User: The target is a TIGR03086 family protein from Actinomycetes.
Target sequence: MDDLLRLDACALAEIRRVVDGIRSAEWEQPTPCAGWSVRALVEHMTTEHVAICGGTRPEGDPVRAFGLAADRWLAFFTGRTDPVLVPSSQTEQSVRTVLTVHLADMVIHRWDLLTSLGREARVPEDLLVASEAVAVRATDPRSPLVGEGRAYRPALPADPGDDRIAALVRRYGRDPHWRPA
Starting minibinder, the first working design: DIEELIDILSYEFELFYSYQKQRAEKLKENGGEGGDEILEEIEEMREEYYEELEEYAEELEEEEQ

Computed backbone of the complex, before any changes:
């Protein structure tokens, strides 16, 4: 459990670094998440963190708000063993499940942001391993998450020339060569 | 383990559900159309999703037999 929290904190630190580097002219650029600008994606992530942790959504510019929400997330999970209430379903999920999914989500959205900004950065090995393990299970073609109109489009065909992050995003139906229009 | 997988798939769907709700709220807030349709579709999908997830879990359990 402490190792999973450490990995999740690492994933958050990596995406925070990207968010901190967004320039004023870049906030309205499109992302690989159809219909979402850079601003909308960052605000979405802030909203999701607050939904789990509770409390009032942080005010101010999107960089400050995301940073505060991320700090709350880590504080909320530090030492936590009790199940987490998921507001949308009013059901409980284990700390392990929430952190596992969150870690993978942060790795993928970091890629979404980097691609939108025309930037590249390596993903730490431990994060790649953890994210790949989640992806294999979540994007199984028989999974009810996968399909047209569902959470994930079918995986794109593998390309032997891809590095690991490109292969990972293909499993989630994302084009590793995506560029802003 | 099947139980862990089902928990992951349940939570991943709830994230997608929240995403669609946020999308619908933004459309309505900005005076756009389609927000109520998104809400109706995601609520119907939620009921269907958990039935499908239960069937998927049963299939996986049978394959382990």
């Amino acid at each position: 459990m402490d190792d999973l929290l450490r990995l999740d904190a690492c994933a958050l630190a990596e995406i925070r670094r990207v968010v901190d580097g967004i320039r004023s002219a870049e906030w309205e650029q499109p992302t690989p998440c159809a219909g979402w600008s850079v601003r909308a994606l960052v605000e979405h992530m802030t909203t999701e963190h607050v939904a789990i942790c509770g409390g009032t959504r942080p005010e101010g510019d999107p960089v400050r708000a995301f940073g505060l929400a991320a700090d709350r997330w880590l504080a909320f999970f530090t030492g936590r063993t009790d199940p987490v209430l998921v507001p949308s379903s009013q059901t409980e999920q284990s700390v392990r499940t929430v952190l596992t999914v969150h870690l993978a989500d942060m790795v993928i959205h970091r890629w979404d942001l980097l691609t939108s900004l025309g930037r590249e950065a390596r993903v730490p090995e431990d994060l790649l391993v953890a994210s790949e393990a989640v992806a294999v299970r979540a994007t199984d073609p028989r999974s009810p998450l996968v399909g047209e109109g569902r959470a994930y489009r079918p995986a794109l065909p593998a390309d032997p020339g891809d590095d690991r992050i490109a292969a990972l995003v293909r499993r989630y139906g994302r084009d590793p060569h995506w560029r802003p229009a | 383990d099947i139980e862990e997988l089902i928990d992951i798939l349940s939570y991943e769907f709830e994230l997608f559900y929240s995403y669609q709700k946020q999308r619908a709220e933004k459309l309505k807030e900005n005076g756009g159309e389609g927000g109520d349709e998104i809400l109706e579709e995601i609520e119907e999908m939620r009921e269907e999703y958990y039935e499908e997830l239960e069937e998927y879990a049963e299939e996986l359990e049978e394959e382990e037999q």
The structures here are modelled, and each verdict on binding is a computed one, drawn from how a structure prediction model scored the interface; nothing is measured.
Any binding penalty from Leu9Ile + Glu12Ile + Ala57Lys?

Expert: None predicted, and no bonus either. Leu9 and Glu12 sit on the binder's first helix. Leu9 touches the target's Ala138 and Leu145; Ile9 keeps only Leu145. Glu12 hydrogen-bonds to the target's Tyr152, while Ile12 loses that bond but still rests on Val101, Leu145 and Tyr152. Those neighbors are largely nonpolar, which may be why a greasy side chain is tolerated. Residue 57, on the second helix, touches nothing either way. The working design stays as it was.

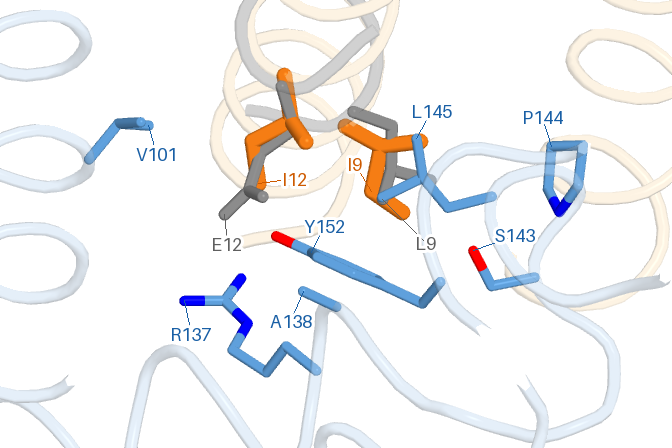
Close-up of Glu12Ile and Leu9Ile, old side chains gray and new ones orange, beside the target's Val101, Ala138, Leu145 and Tyr152 in blue. The close-ups each come from a single predicted structure, whose polar contacts are dashed; the text follows the consensus of the predictions, so the two can differ.

User: Is the Ile8Thr + Glu12Arg + Tyr56Phe variant worse at binding than the working design?

Expert: Yes, far worse by prediction. Ile8, on the first helix, lies against the target's Val101; Thr8 only grazes Val101 and Thr97. Arg12 gains a salt bridge with the target's Asp105 and keeps its bond to Tyr152, and Phe56 still covers Arg142, Ser143 and Pro144. A likely factor is the smaller, more polar Thr8 in a greasy spot, though the edits came together. None is kept.

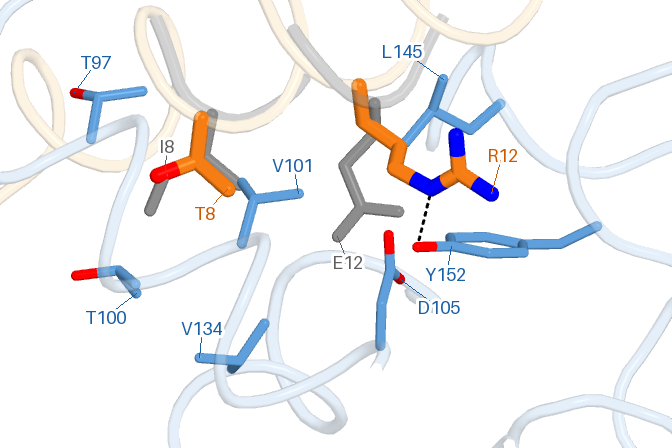
Close-up of Glu12Arg and Ile8Thr near the target's Val101, Asp105, Leu145 and Tyr152.

User: In terms of binding, is Asp7Thr + Ser18Tyr + Tyr19Leu an improvement or a regression over the working design?

Expert: A regression, and a large one in the model. All three lie on the first helix. Asp7 loses a backbone hydrogen bond to the target's Gln93, though Thr7 still touches Thr97. Tyr18 gains contact with Ala51, Pro87 and Ser88. Tyr19 bonds to Trp36 and covers His44; Leu19 leaves both for Thr47 and Glu48. Leucine can't replace tyrosine's polar, aromatic character, which may contribute. The working design is unchanged.

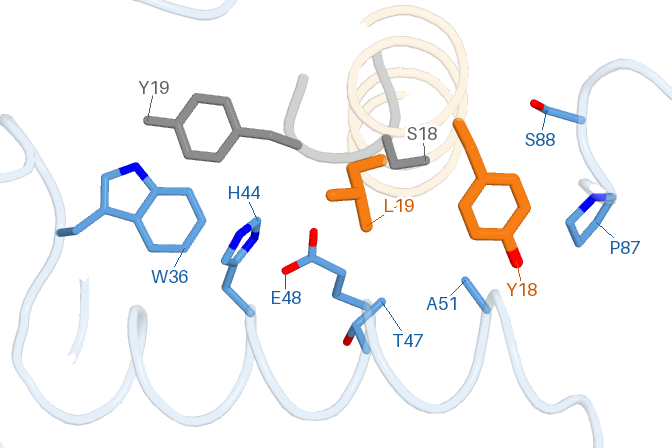
Close-up of Tyr19Leu and Ser18Tyr near the target's Trp36, His44, Thr47, Glu48 and Ser88.

User: Would the Leu5Thr + Glu40Gln variant outcompete the working design for the target?

Expert: Yes, plausibly it would, on the predictions. Leu5, near the start of the first helix, leans on the target's Arg137. Thr5 keeps that contact and adds a hydrogen bond to the same arginine, so a polar side chain may suit this spot better. Residue 40, on the second helix, has no lasting contact before or after, but its share can't be separated. Both edits carry forward, and this becomes the working design.

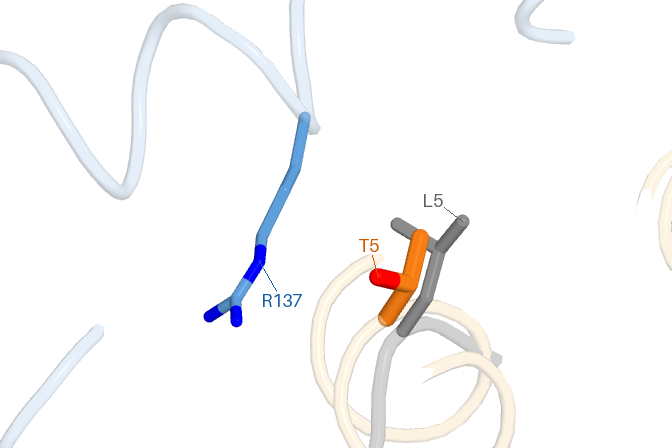
Close-up of Leu5Thr beside the target's Arg137.

User: Any binding penalty from Glu12Ile + Tyr56His?

Expert: None predicted, and no bonus either. Ile12 again gives up the bond to the target's Tyr152 but holds its contacts with Val101, Leu145 and Tyr152. On the second helix, Tyr56 hydrogen-bonds to Asp140 and covers Arg142, Ser143 and Pro144; His56 keeps only Arg142 and Pro144. Those remaining contacts may be enough to hold level. Neither edit is adopted.

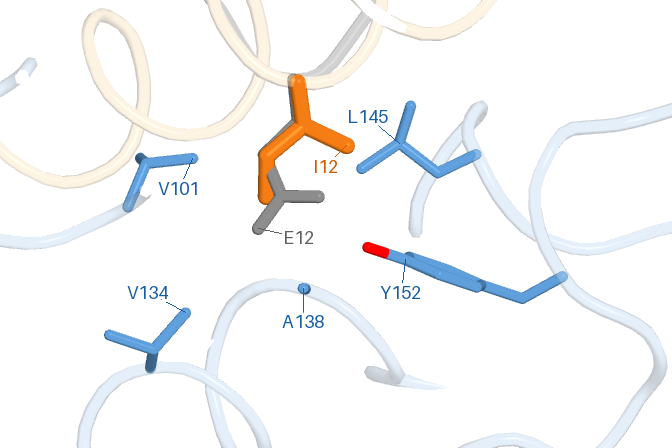
Close-up of Glu12Ile near the target's Val101, Ala138, Leu145 and Tyr152.

User: Is the Leu9Ile + Leu15Phe + Glu63Gln variant worse at binding than the working design?

Expert: Yes, far worse as modelled. Ile9 drops the target's Ala138 and keeps Leu145. Leu15, also on the first helix, only brushes Val101, while Phe15 turns up against Glu48. Near the end of the second helix, Glu63 trades its salt bridge with Arg142 for a hydrogen bond, since glutamine carries no charge. That may weaken the hold, but the edits aren't separated. The working design stands.

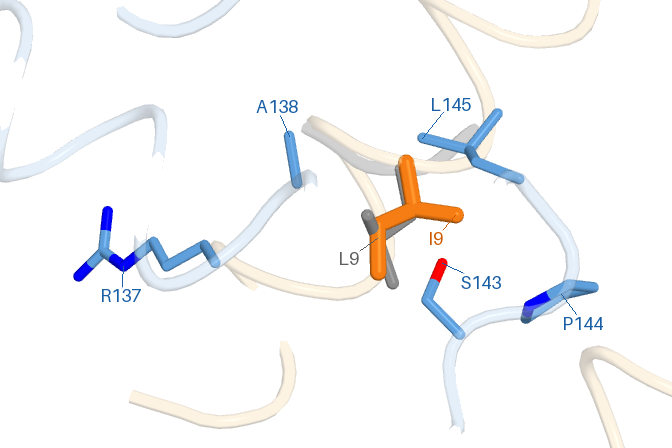
Close-up of Leu9Ile near the target's Ala138, Pro144 and Leu145.

User: In terms of binding, is Leu9Met + Glu14His + Tyr56Phe an improvement or a regression?

Expert: A regression, predicted to be clear but not extreme. Met9 swaps the target's Ala138 for Ser143 and keeps Leu145. Glu14, on the first helix, bonds to Ser88 and touches Val86 and Ser89; His14 bonds to Ser88 and Glu48. Phe56 has no hydroxyl, so the bond to Asp140 goes, a possible cost that the new contacts don't offset. Nothing carries forward.

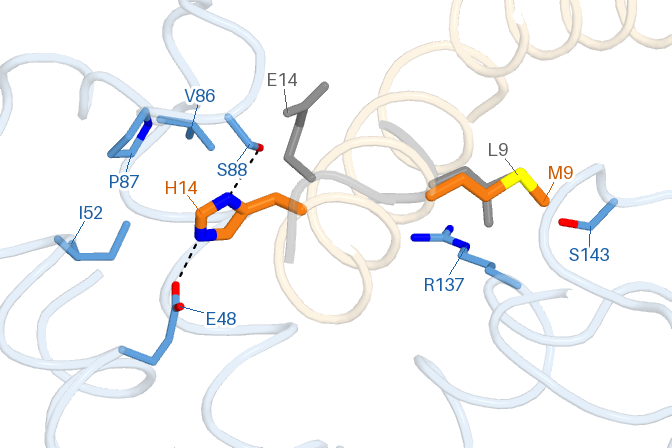
Close-up of Glu14His and Leu9Met near the target's Glu48, Val86, Ser88 and Ser143.

User: Would the Tyr17Phe + Ser18Glu variant outcompete the working design?

Expert: No, plausibly it would lose, by a clear margin in the predictions. Tyr17, on the first helix, sits against the target's Ser88; Phe17 makes no lasting contact. Next door, Ser18 grazes Ser88, whereas Glu18 hydrogen-bonds to it. Glu14, however, loses its own bond to Ser88. Losing tyrosine's hydroxyl beside a polar serine may matter. The working design keeps Tyr17 and Ser18.

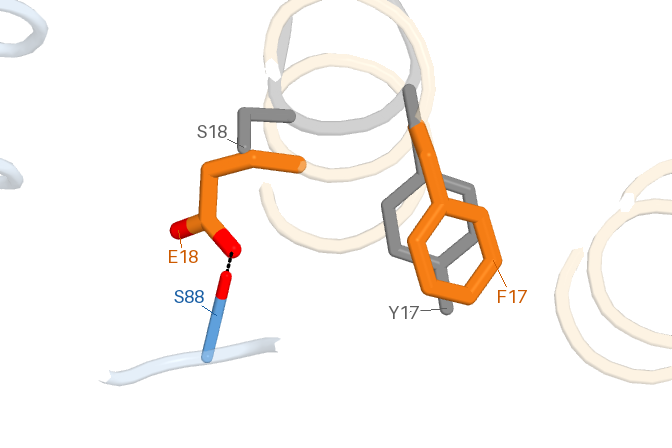
Close-up of Ser18Glu and Tyr17Phe near the target's Ser88.

User: Any binding penalty from Phe16Leu + Glu52Asp + Leu53Phe?

Expert: Yes, a large predicted penalty. Phe16, on the first helix, covers the target's Arg150 and Ala151; Leu16 reaches only Ala151. On the second helix, Asp52 keeps the salt bridge with Arg150, and Phe53 still meets Pro144. The lost aromatic contact with Arg150 is a plausible contributor, not an isolated cause. All three edits are dropped.

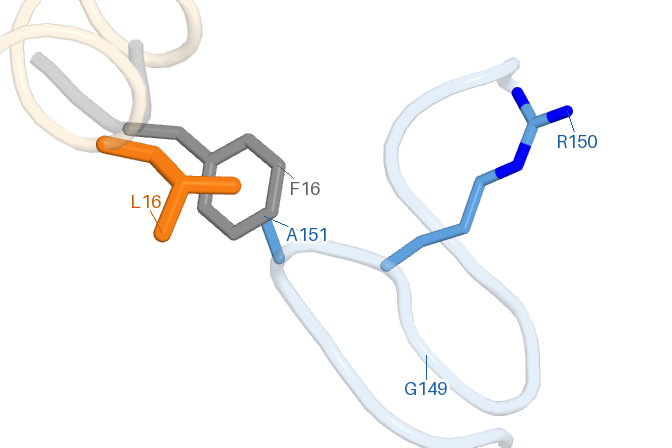
Close-up of Phe16Leu near the target's Arg150 and Ala151.

User: Is the Thr5Leu + Leu9Tyr + Glu59Asn variant worse at binding than the working design?

Expert: Yes, far worse by prediction. Leu5 loses the hydrogen bond to the target's Arg137. Tyr9 gains a bond to that residue's backbone and touches Ala138, Ser143, Pro144 and Leu145 as well. Glu59, on the second helix, has a salt bridge with Arg142 that uncharged Asn59 can't make, which may hurt. More contacts at position 9 evidently don't rescue the variant. Thr5 stays.

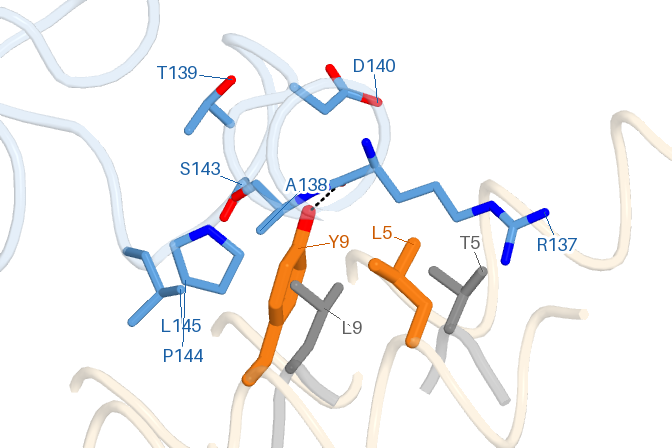
Close-up of Leu9Tyr and Thr5Leu near the target's Arg137, Ala138, Pro144 and Leu145.

User: In terms of binding, is Ile8Val + Glu63Arg an improvement or a regression?

Expert: Neither; it is predicted to perform on par. Val8 keeps the target's Val101 but loses Arg137. Arg63 gives up the salt bridge with Arg142, now a like-charged neighbor, and forms one with Asp140 instead. Val8 remains greasy, and the new ion pair may make up for the old one. The working design is unchanged.

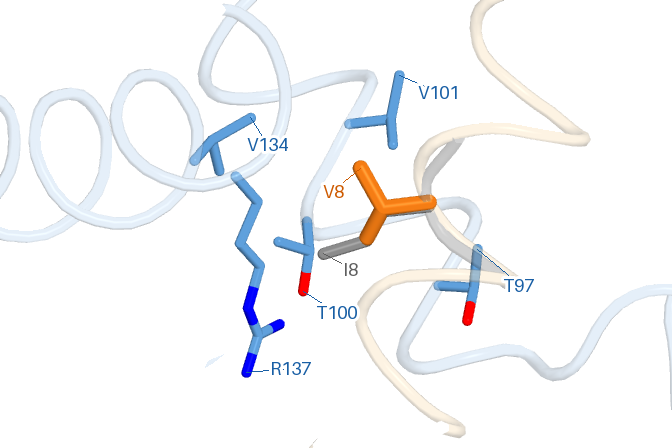
Close-up of Ile8Val near the target's Val101 and Arg137.

User: Would the Leu9Ile + Glu12Ile + Glu14Gln variant outcompete the working design?

Expert: Plausibly not; the model has them evenly matched. Ile9 touches the target's Pro144 and Leu145, and Ile12 keeps its usual greasy contacts without the bond to Tyr152. Gln14 leaves Val86 and Ser88 but hydrogen-bonds to Ser89, Thr91 and Gln93. Those polar partners may balance the contacts lost. The edits are not taken up.

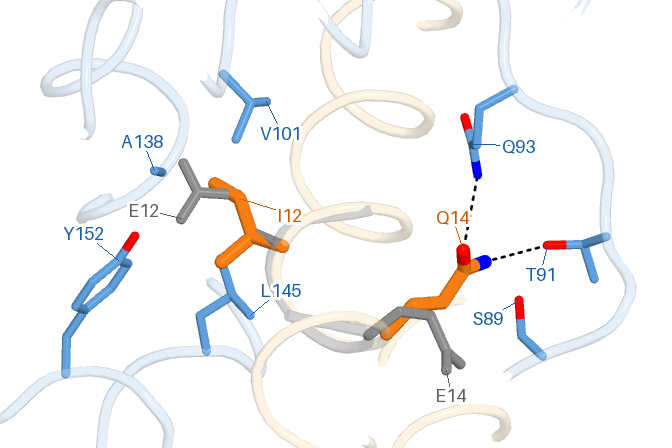
Close-up of Glu12Ile and Glu14Gln near the target's Ser89, Thr91, Gln93, Val101 and Tyr152.

User: Any binding penalty from Leu9Met + Glu63Tyr?

Expert: Yes, a large one is predicted. Met9 holds the target's Leu145 but loses Ala138. Tyr63 merely skims Arg142, where Glu63 has a salt bridge. Losing that charge pairing is a reasonable suspect, but Met9 changes at the same time. The working design keeps Leu9 and Glu63.

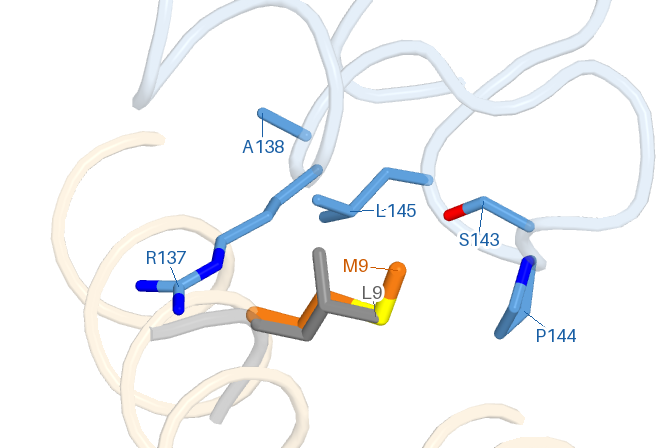
Close-up of Leu9Met near the target's Ala138 and Leu145.

User: Is the Ser10Lys + Ser18Glu variant worse at binding than the working design?

Expert: No, they're comparable by prediction. Residue 10, on the first helix, only grazes the target's Gln93 as either serine or lysine. Glu18 lightly touches Thr47 and Ser88, little more than Ser18 does. Both positions seem peripheral enough to tolerate a charge. The working design is retained.

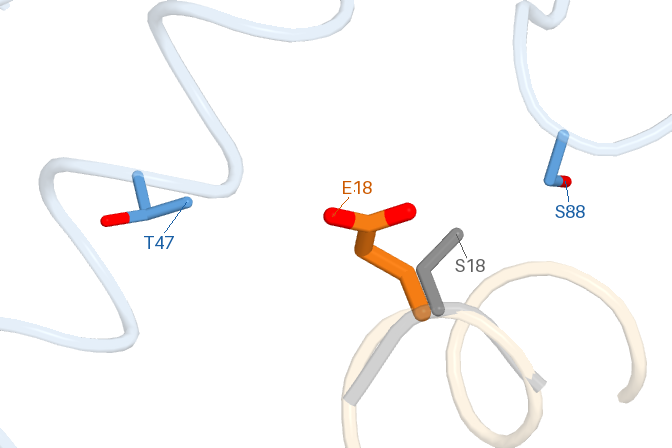
Close-up of Ser18Glu near the target's Thr47 and Ser88.

User: In terms of binding, is Leu9Ile + Leu60Pro an improvement or a regression?

Expert: A regression, and a severe one as modelled. Ile9 meets the target's Pro144 and Leu145. Leu60, on the second helix, barely reaches Arg142, and Pro60 touches nothing. Nearby, Glu63 loses its salt bridge with Arg142 and Tyr56 its contact with Pro144. Proline tends to disrupt helices, so it is the likelier culprit, given that Ile9 also appears in variants that hold level. Neither edit is kept.

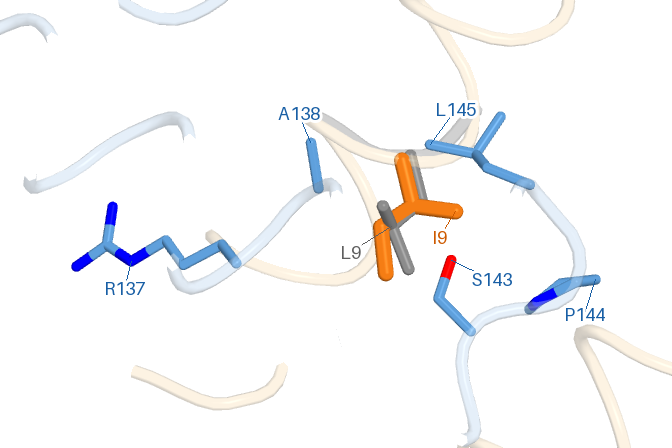
Close-up of Leu9Ile near the target's Ala138, Pro144 and Leu145.

User: Would the Glu14Asp + Tyr56Phe + Glu63Ser variant outcompete the working design?

Expert: No, plausibly it would lose, by a clear predicted margin. Asp14 still touches the target's Val86 and bonds to Ser89, with its backbone bonding to Ser88. Phe56 keeps Arg142, Ser143 and Pro144 but loses the hydrogen bond to Asp140. Ser63 just grazes Arg142, without the salt bridge. Fewer polar and charged links may explain the drop. The working design stays put.

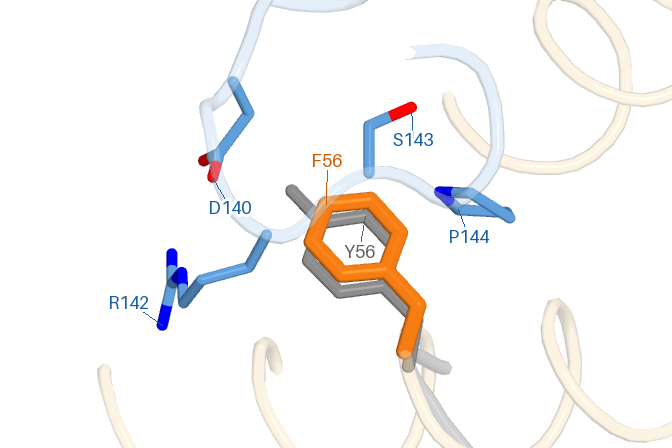
Close-up of Tyr56Phe near the target's Asp140, Arg142, Ser143 and Pro144.

User: Any binding penalty from Ser18Glu + Tyr19Glu + Lys21Val?

Expert: None; a bonus is predicted. On the first helix, Glu18 settles against the target's Ser88, which Ser18 only grazes. Glu19 keeps Tyr19's contacts with Trp36 and His44. Residue 21 has no lasting contact before or after. So little changes that the contacts don't really explain the gain, and no single edit can claim it. All three carry forward into a new working design.

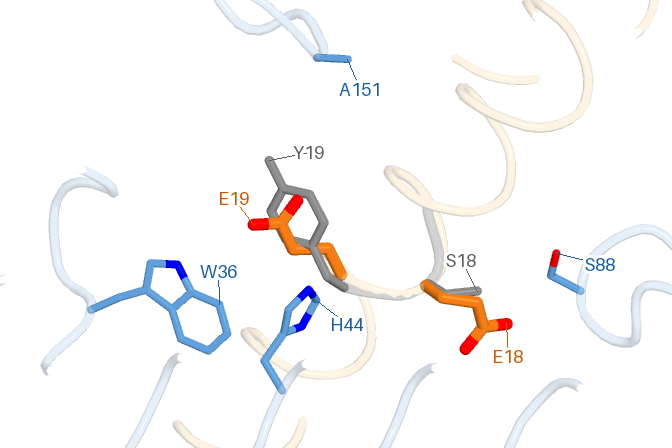
Close-up of Tyr19Glu and Ser18Glu near the target's Trp36, His44 and Ser88.

User: Which design is the overall best, and what does it carry?

Expert: That latest working design, predicted to bind better than the start. It carries Leu5Thr, Ser18Glu, Tyr19Glu, Lys21Val and Glu40Gln.
Final sequence: DIEETIDILSYEFELFYEEQVQRAEKLKENGGEGGDEILQEIEEMREEYYEELEEYAEELEEEEQ

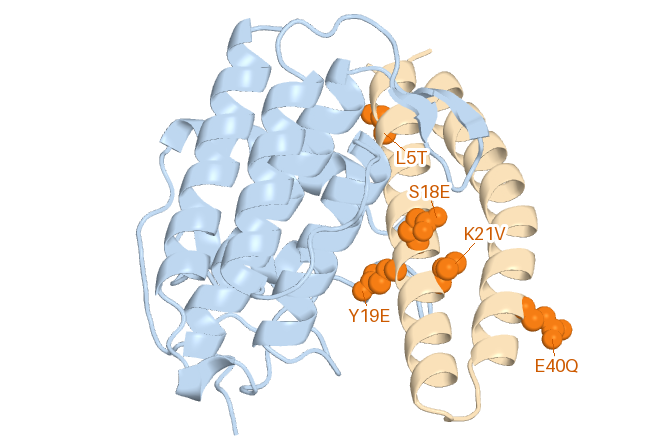
The whole final complex, target pale blue and binder pale orange, with the side chains that differ from the start as orange spheres.

User: What does this target want from a binder?

Expert: The predictions favor a first helix with a greasy stripe. Position 8 wants Ile or Val against the target's Val101, and Thr looks risky. Position 9 suits Leu, with Ile often tolerated; Met and Tyr appear only in losing variants. Position 12 accepts Glu or Ile. Tyr11, never varied, covers several target residues, including Ile52 and Val101.

Around that stripe, polar groups fit: Thr5 at Arg137, Glu or Gln at 14, and Tyr17 at Ser88. Because Glu18 is tolerated elsewhere, Tyr17Phe is the likelier fault in its variant. Position 19 accepts Tyr or Glu near Trp36 and His44, while Leu loses both. Phe16 seems worth keeping at Arg150.

The second helix should offer charge and polarity: Glu52 to Arg150, Glu59 and Glu63 to Arg142, and Tyr56 or His56 nearby. Arg63 holds level by pairing with Asp140, but uncharged replacements at 63 and Phe56 appear only in losing variants. Avoid proline within this helix. Most of these edits were tried together, so the cautions are leads, not proven rules.